Mutating a minibinder against Actinomyces dihydrofolate reductase

The target was dihydrofolate reductase from Actinomyces: MRLGMIWAQDPCGVLGASGTMLWRVPADFRHFKAATLGGAVIMGRTTWESIGGALTGRANIVLTRRDGWEATADGAVRAASLRHGLALGARALAGGSVDDPRESAYRALPRLWVIGGGSVYARTAFEGLADELVVTTVDLDAGGRARSAGIARELLIHAPRIDDDEWMPDGALSDAPGTWRPVSGDAAWRVDHYLHQ

The starting minibinder had this sequence: PDELFLRFFAALGRAVPRAGASEKKRERYLRFALKLYRSGTPAAYRLVAKFMPKFESARSPGEARDALEDFADRAEMLLIIE

In silico complex, binder last:
Amino acid sequence: MRLGMIWAQDPCGVLGASGTMLWRVPADFRHFKAATLGGAVIMGRTTWESIGGALTGRANIVLTRRDGWEATADGAVRAASLRHGLALGARALAGGSVDDPRESAYRALPRLWVIGGGSVYARTAFEGLADELVVTTVDLDAGGRARSAGIARELLIHAPRIDDDEWMPDGALSDAPGTWRPVSGDAAWRVDHYLHQ
Amino acid sequence: PDELFLRFFAALGRAVPRAGASEKKRERYLRFALKLYRSGTPAAYRLVAKFMPKFESARSPGEARDALEDFADRAEMLLIIE
């Protein structure tokens, strides 16, 4: 079972700031849904609370060590560890039809996804568990937006580094170098795919 | 449930003029609020509950504008990704 990580960042690798959306790119939201639909999504408790409920058409798994966490009532299951979350995700995918509901452009991608937050991405990368990355870059300066909103630089959340010795770009799936998709909401945007070496 | 949304629409209706929002922005806020109401999901209820006190406590046009924009951005994301 292949594990993907999916996120959106600015060119400097900023994912956001705690509790604040620094941008909106609706086409990227649609891309996220299209990539994850019919799959299993693994997220931290803070990301779950930010979304506010289960993502429909996907198995929702929330990583937390908090005893008594009640997300199951809202269409999610709790996992106490990342590896337990992976096992639950694999089980959910094995129990259903093998038909992939995604559009053909997305069917080569993993069905099991880490979707945030920053600490879960970092943990997954550190443990070497991810097979693929699907990374949106939005053409804006998130640091500048944070400064304008009075958010200290130290409160910015960064994506894991994508080291060339660990990750190989997938040129067949990535947007052509130097190209940007049309502006959607706040920015033009592009998607790059990476395979673990 | 219906009471929460009635209070929310009232709070929204007071925050929009305080923010000095353009007609286009006003329509955007209302459209998302209505879509959340029609969806009726637990996530929609939690989002509305989160933002209603922010609208009610906004003291300045800037605070009202910031709360409305944050609401709209989160509502848009939720309505697309869920």

All structures and binding changes described here are computational predictions, not experimental observations.

1. The first mutant was Arg28Glu + Arg46Ser + Arg74Leu. In the starting design, the initial baseline, Arg28 lay against the target's like-charged Arg24, and Arg46 hydrogen-bonded to the target's Gly52 backbone. Arg74 touched the target's Met21 and hydrogen-bonded to its Ser50 and Gly19 backbone. Predicted binding was reduced. Ser46 kept the Gly52 bond, but Glu28 found no steady partner and Leu74 retained only Met21. Losing polar bonds at 74 without gaining packing may have contributed.

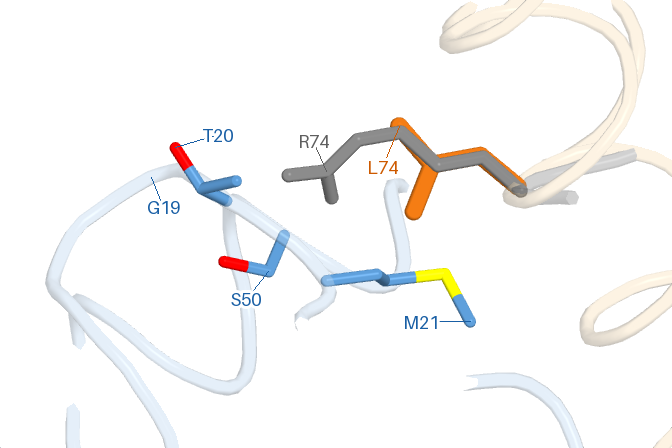
Arg74Leu beside the target's Gly19, Thr20, Met21 and Ser50, with the old side chain gray, the new one orange and target residues blue. Dashes in these pictures mark polar contacts in a single prediction; the text counts only contacts that most of the models share.

2. In Ala43Met + Arg46Glu + Met77Trp, the first two mutations replaced residues touching the target's Gly52, and the third a methionine resting on its Met21 and Phe29. Predicted affinity was essentially unchanged. Met43 spread across target residues 51 to 53, and Trp77 added contact with Ser50 and Ile51. However, position 46 lost its hydrogen bond and the binder's Arg74 lost its bond to Ser50, perhaps cancelling the extra packing.

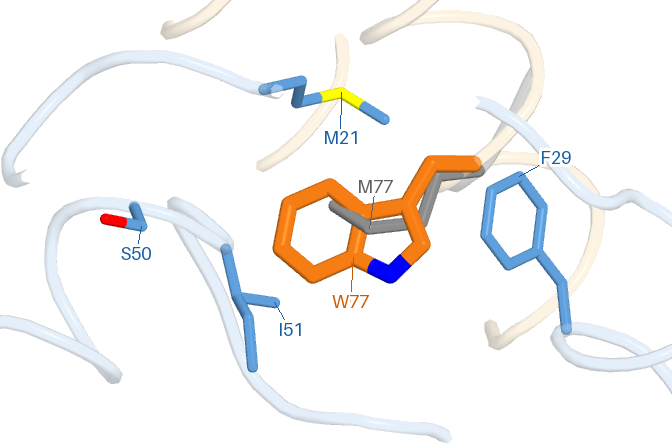
Met77Trp among the target's Met21, Phe29, Ser50 and Ile51.

3. Next came Pro42His + Ala43His + Glu76Trp. Pro42 had only grazed the target, Ala43 sat on the target's Gly52, and Glu76 formed a salt bridge with its Arg24 while touching Pro26. The mutant was predicted to bind far worse, and could not be placed reliably on the target. Removal of the charge pair and crowding by the larger rings were both plausible causes.

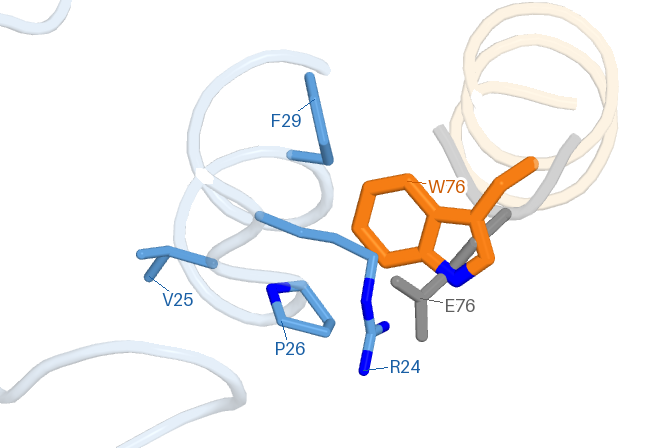
Glu76Trp near the target's Arg24, Pro26 and Phe29.

4. Arg74Phe + Met77Arg + Glu82Gln altered the arginine bonded to the target's Gly19 and Ser50, the methionine on its Met21 and Phe29, and the terminal residue, whose backbone bonded to its Lys33. Predicted affinity rose, and this mutant became the baseline. Phe74 packed against the target's Thr20, Met21 and Ser50. Arg77 kept the methionine's contacts and hydrogen-bonded to both the side chain and backbone of Ser50. Gln82 added bonds to the target's Ala54, Thr56 and Arg58, and the binder's Leu78 reached Ile51. Arginine seemed to suit position 77 because its long stem could pack while its tip bonded, although no single mutation could be credited.

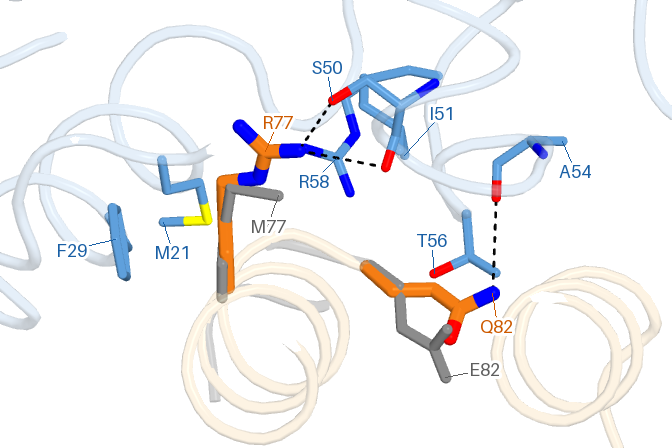
Glu82Gln and Met77Arg with the target's Met21, Phe29, Ser50, Ala54, Thr56 and Arg58.

5. Arg46Tyr + Glu76Asn + Gln82Asn changed the binder's links to the target's Gly52, to Arg24, and to Lys33, Ala54, Thr56 and Arg58, respectively. The combination was expected to reduce affinity sharply. Tyr46 bonded to the target's Glu49 backbone instead, Asn76 hardly reached Arg24, and Asn82 held Lys33 and Thr56 but released Ala54 and Arg58. The shorter side chains probably left both ends of this stretch less well anchored.

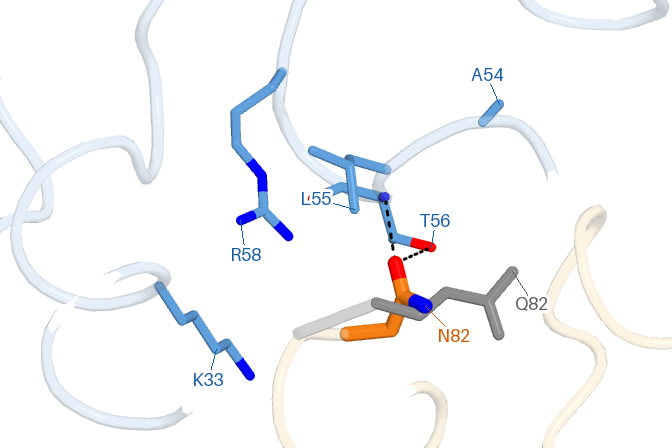
Gln82Asn beside the target's Lys33, Ala54, Thr56 and Arg58.

6. Ala43Ser + Arg46Tyr + Glu76Leu replaced an alanine lying on the target's Gly52 and Gly53, the arginine bonded to Gly52, and the glutamate paired with Arg24. Predicted binding was greatly reduced, with no dependable model of the complex. Leucine could offer nothing to the charge of Arg24, a likely liability, though Tyr46 had also been present in the previous mutant.

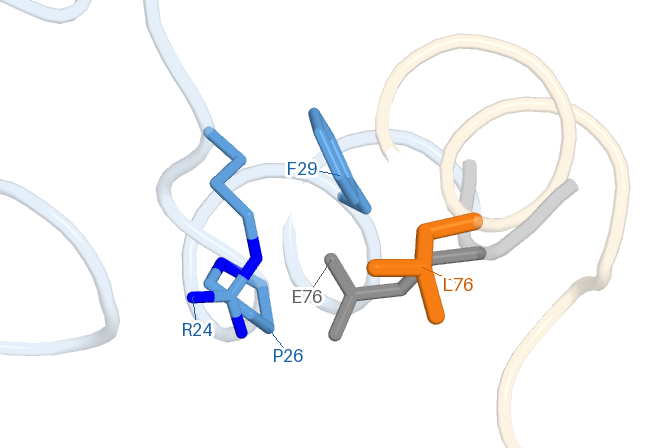
Glu76Leu, overlaid on the baseline's pose, near the target's Arg24, Pro26 and Phe29.

7. The mutant Arg46Asn + Glu76Asp + Ile81Gln again changed the partners of the target's Gly52 and Arg24. It also replaced Ile81, which nestled among the target's Phe29, Phe32, Ile51 and Leu55 and bonded through its backbone to Arg58. Predicted affinity fell steeply, and the binder's position was uncertain. A polar amide was probably a poor match for that hydrophobic cluster. Aspartate preserved the charge at 76 but may have lacked the reach.

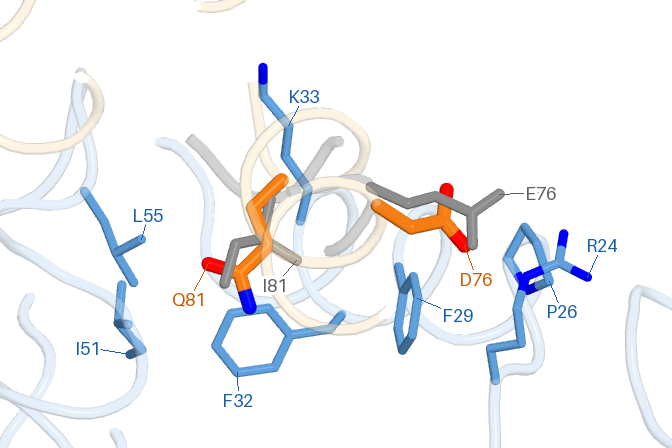
Ile81Gln and Glu76Asp, overlaid on the baseline's pose, with the target's Arg24, Phe29, Phe32, Ile51 and Leu55.

8. In Arg28Lys + Phe74Trp + Arg77Met, the outgoing residues were the arginine near the target's Arg24, the ring on its Thr20, Met21 and Ser50, and the arginine hydrogen-bonded to Ser50. The mutant was predicted to bind about as well as the baseline. Lys28 made no lasting contact, Trp74 covered Met21 and Ser50, and Met77 packed on Met21 and Phe29. The Ser50 hydrogen bonds thus appeared dispensable here, perhaps offset by moving a positive charge away from Arg24.

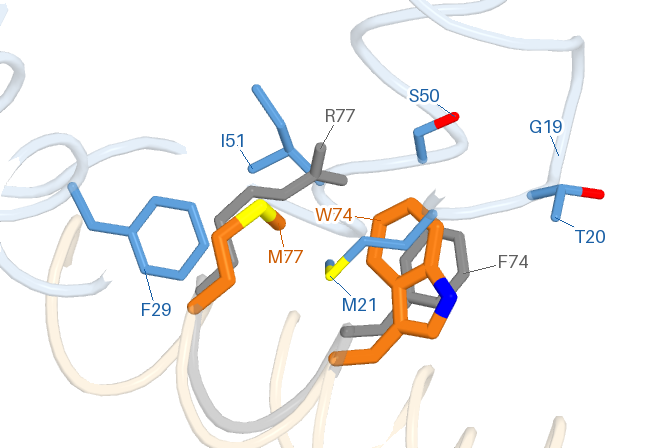
Phe74Trp and Arg77Met with the target's Thr20, Met21, Phe29 and Ser50.

9. Glu76Pro + Leu78Phe + Gln82Asp substituted the salt-bridge partner of the target's Arg24, the leucine on its Ile51, and the glutamine bonded along its Ala54 to Arg58 loop. Much weaker binding was predicted, and no trustworthy arrangement emerged. Proline lacks a backbone amide hydrogen, so besides removing the charge it may have distorted the binder's last helix, which carried most of the interface.

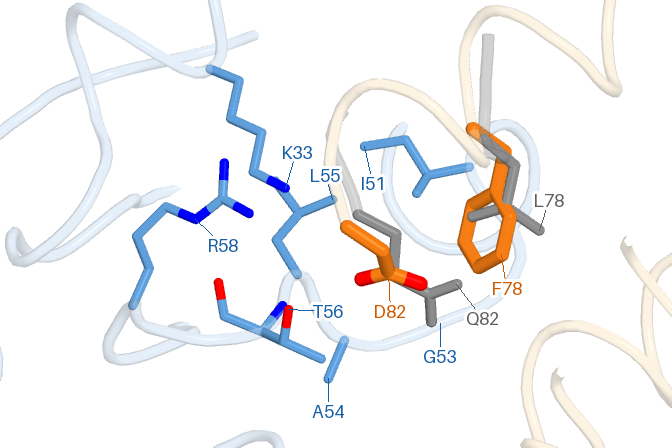
Gln82Asp and Leu78Phe, overlaid on the baseline's pose, near the target's Ile51, Ala54, Thr56 and Arg58.

10. Arg28Gln + Glu76Leu + Arg77Tyr removed both the like and the opposite charge facing the target's Arg24, along with the arginine touching its Met21, Phe29 and Ser50. These mutations were expected to reduce affinity severely, and the binding geometry was left in doubt. Any relief of repulsion at 28 was evidently insufficient. Since tryptophan had been tolerated at 77 in mutant 2, the missing glutamate seemed a likelier cause than ring size alone.

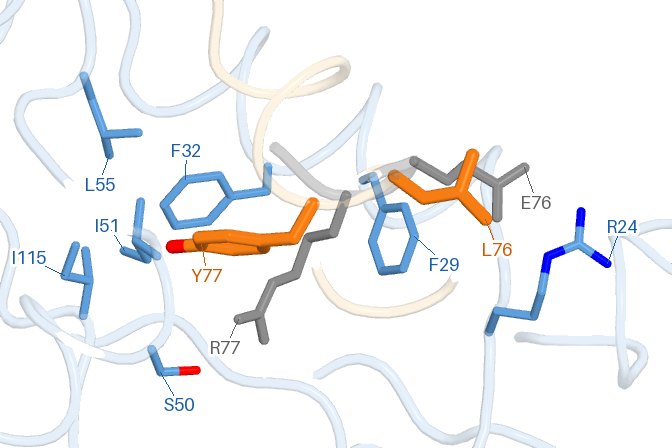
Arg77Tyr and Glu76Leu, overlaid on the baseline's pose, with the target's Arg24, Phe29, Ser50 and Ile51.

11. Asp73Gln + Glu76Asn + Arg77Tyr took away an aspartate touching the target's Met21, the glutamate paired with its Arg24, and the arginine bonded to its Ser50. Predicted affinity dropped far below the baseline, again without a reliable placement. Neutralizing both acids near Arg24 may have been responsible, but the effect of Tyr77 could not be separated out.

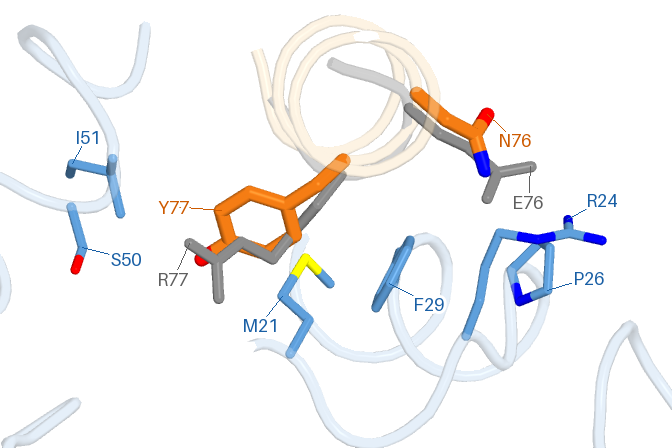
Arg77Tyr and Glu76Asn among the target's Met21, Arg24, Phe29 and Ser50.

12. Pro42Leu + Asp73Lys + Gln82Phe changed a proline at the rim of the interface, the aspartate on the target's Met21, and the hydrogen-bonding terminal glutamine. Predicted binding stayed about level. Leu42 only brushed the target's Gly52, while Lys73 bonded to the Met21 backbone and touched Arg24. Phe82 kept backbone bonds to the target's Lys33 and Thr56 and packed on Ile51, Gly53, Ala54 and Leu55, apparently trading polar contacts for nonpolar ones. An acid at 73 was not essential.

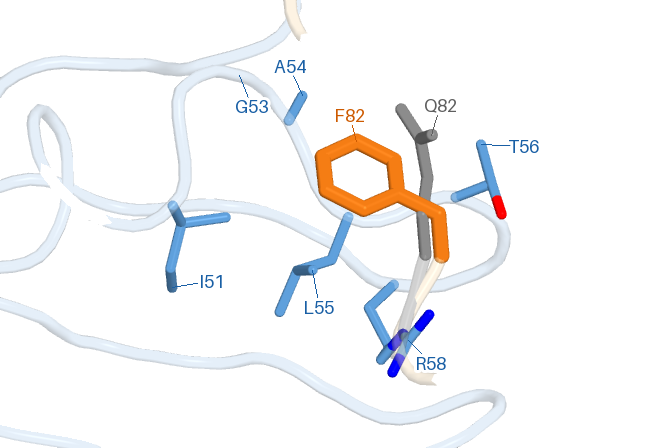
Gln82Phe beside the target's Ile51, Gly53, Ala54 and Leu55.

13. Phe74Met + Leu78Phe + Ile81Phe exchanged hydrophobic residues that had rested, in turn, on the target's Thr20, Met21 and Ser50, on Ile51, and in the cluster around Phe32. The mutant was predicted to bind much worse. Met74 touched only Met21, and Phe78 scarcely met Ile51. Phe81 kept the isoleucine's partners, but the binder lost the Ala43 contact with Gly52 and the Gln82 bond to Arg58. The bulkier rings may have wedged the surfaces apart.

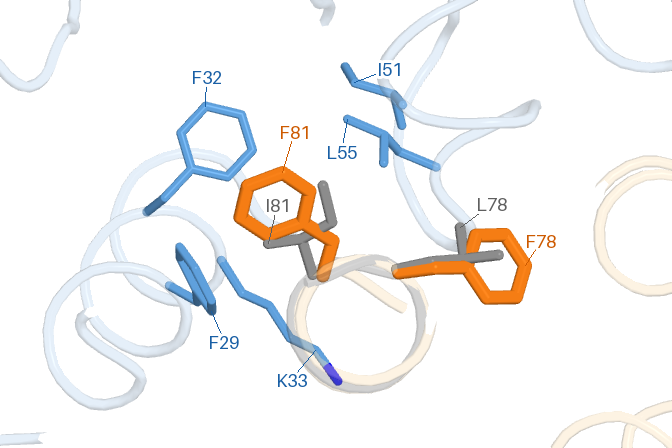
Ile81Phe and Leu78Phe with the target's Phe29, Phe32, Ile51 and Leu55.

14. In Asp70Leu + Asp73Phe + Leu78Ile, the original residues had no steady partner, touched the target's Met21, and packed on its Ile51, respectively. Predicted affinity fell. Leu70 reached Met21, and Phe73 spread over the target's Met21, Arg24 and Phe29. Meanwhile Ile78 largely withdrew from Ile51, and the binder's Phe74 and Arg77 lost Thr20 and Met21, respectively. The new packing seemed to come at the expense of existing contacts.

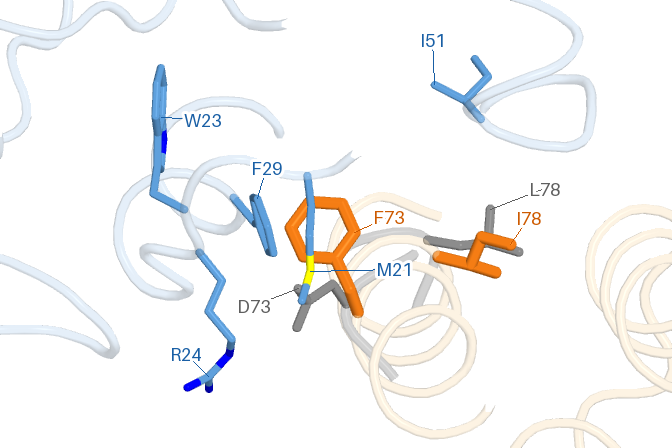
Asp73Phe and Leu78Ile near the target's Met21, Arg24, Phe29 and Ile51.

15. Asp73Ala + Glu76Gln + Arg77Lys altered the contact with the target's Met21, the salt bridge to its Arg24 and the hydrogen bonds to its Ser50. Predicted binding was reduced. Ala73 touched Arg24, and Lys77 packed on Met21 and Phe29 without bonding to Ser50. Gln76 still hydrogen-bonded to Arg24 and touched Pro26. Keeping glutamate's length and a polar link may explain why the decline was milder than with the earlier mutations at 76.

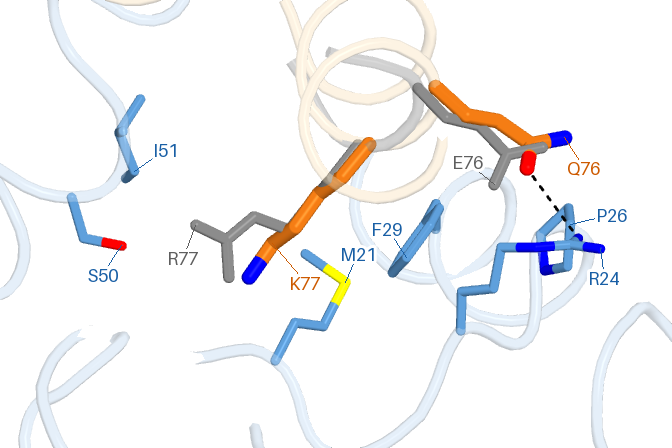
Arg77Lys and Glu76Gln with the target's Met21, Arg24, Pro26, Phe29 and Ser50.

16. Ala43Lys + Arg77Leu + Ile81Phe replaced the alanine on the target's Gly52 and Gly53, the arginine spanning its Met21, Phe29 and Ser50, and the isoleucine in its hydrophobic cluster. A large fall in affinity was predicted, and the complex could not be modelled with confidence. Phe81, shared with mutant 13, was a reasonable suspect, although the new charge at 43 or the branched side chain at 77 could also have interfered.

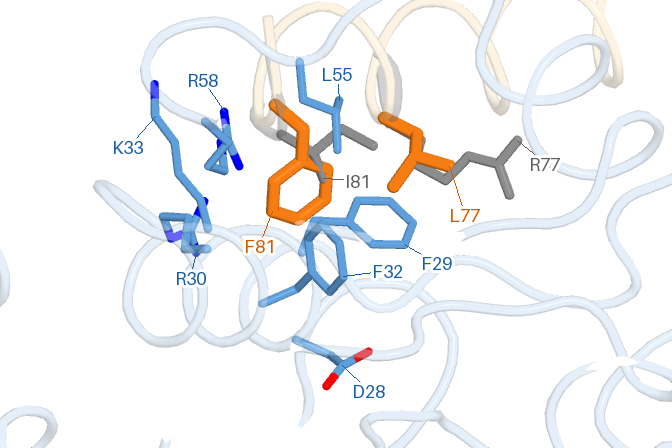
Ile81Phe and Arg77Leu, overlaid on the baseline's pose, near the target's Phe29, Phe32 and Leu55.

17. Arg46Asn + Lys50Arg + Asp73Asn changed the arginine bonded to the target's Gly52, a lysine with no steady partner, and the aspartate on the target's Met21. The mutations were expected to enhance affinity, and the mutant became the baseline. Asn46 both bonded to and packed on Gly52, and Asn73 stayed on Met21. Arg50 reached the target's Gly19 backbone, and the binder's Asp70 gained a hydrogen bond to Thr20. These added loop contacts plausibly helped. Asn46 had also appeared in mutant 7, suggesting that the decline there came from the other mutations.

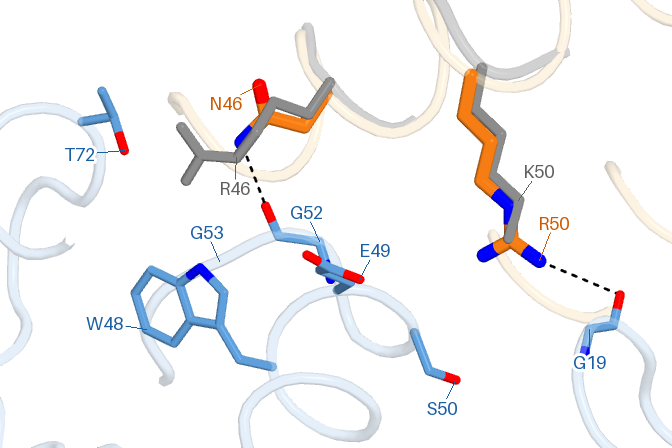
Arg46Asn and Lys50Arg with the target's Gly19, Glu49, Ser50 and Gly52.

The best design overall was mutant 17, which carried Arg74Phe + Met77Arg + Glu82Gln from mutant 4 together with Arg46Asn + Lys50Arg + Asp73Asn. It had a confidently modelled interface and was predicted to bind better than the starting design.

Its sequence was: PDELFLRFFAALGRAVPRAGASEKKRERYLRFALKLYRSGTPAAYNLVARFMPKFESARSPGEARDALEDFANFAERLLIIQ

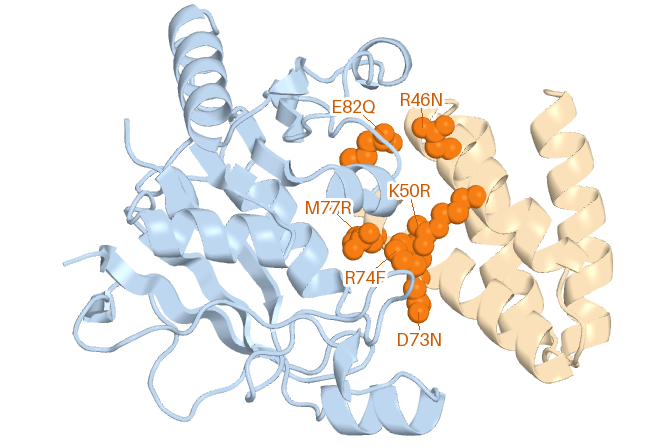
The final complex, with the target pale blue, the binder pale orange and side chains that differ from the start shown as orange spheres.

Because mutations always came in groups, the preferences of this target remained inferences. The predictions most consistently favored glutamate at binder position 76, opposite the target's Arg24. Every mutant that replaced it was predicted to bind worse, even with aspartate or glutamine. They also favored isoleucine at 81, in the cluster formed by the target's Phe29, Phe32, Ile51 and Leu55. The binder's Ile80 packed alongside, on Pro26, Phe29 and Arg30, but was never varied.

Around the target's Met21, the predictions favored an aromatic ring at binder position 74 and a long side chain at 77, where arginine could also bond to Ser50 and methionine was tolerated. Along the target's loops they favored hydrogen bonding: asparagine at 46 to Gly52, arginine at 50 to Gly19, aspartate at 70 to Thr20, and the backbone of Gln82 to Thr56 and Arg58. Position 73 accepted asparagine, aspartate or lysine, and 82 accepted phenylalanine. The changes to avoid, on these predictions, were loss of Glu76, a polar or aromatic residue at 81, replacement of Leu78, and shortening of the side chain at 82.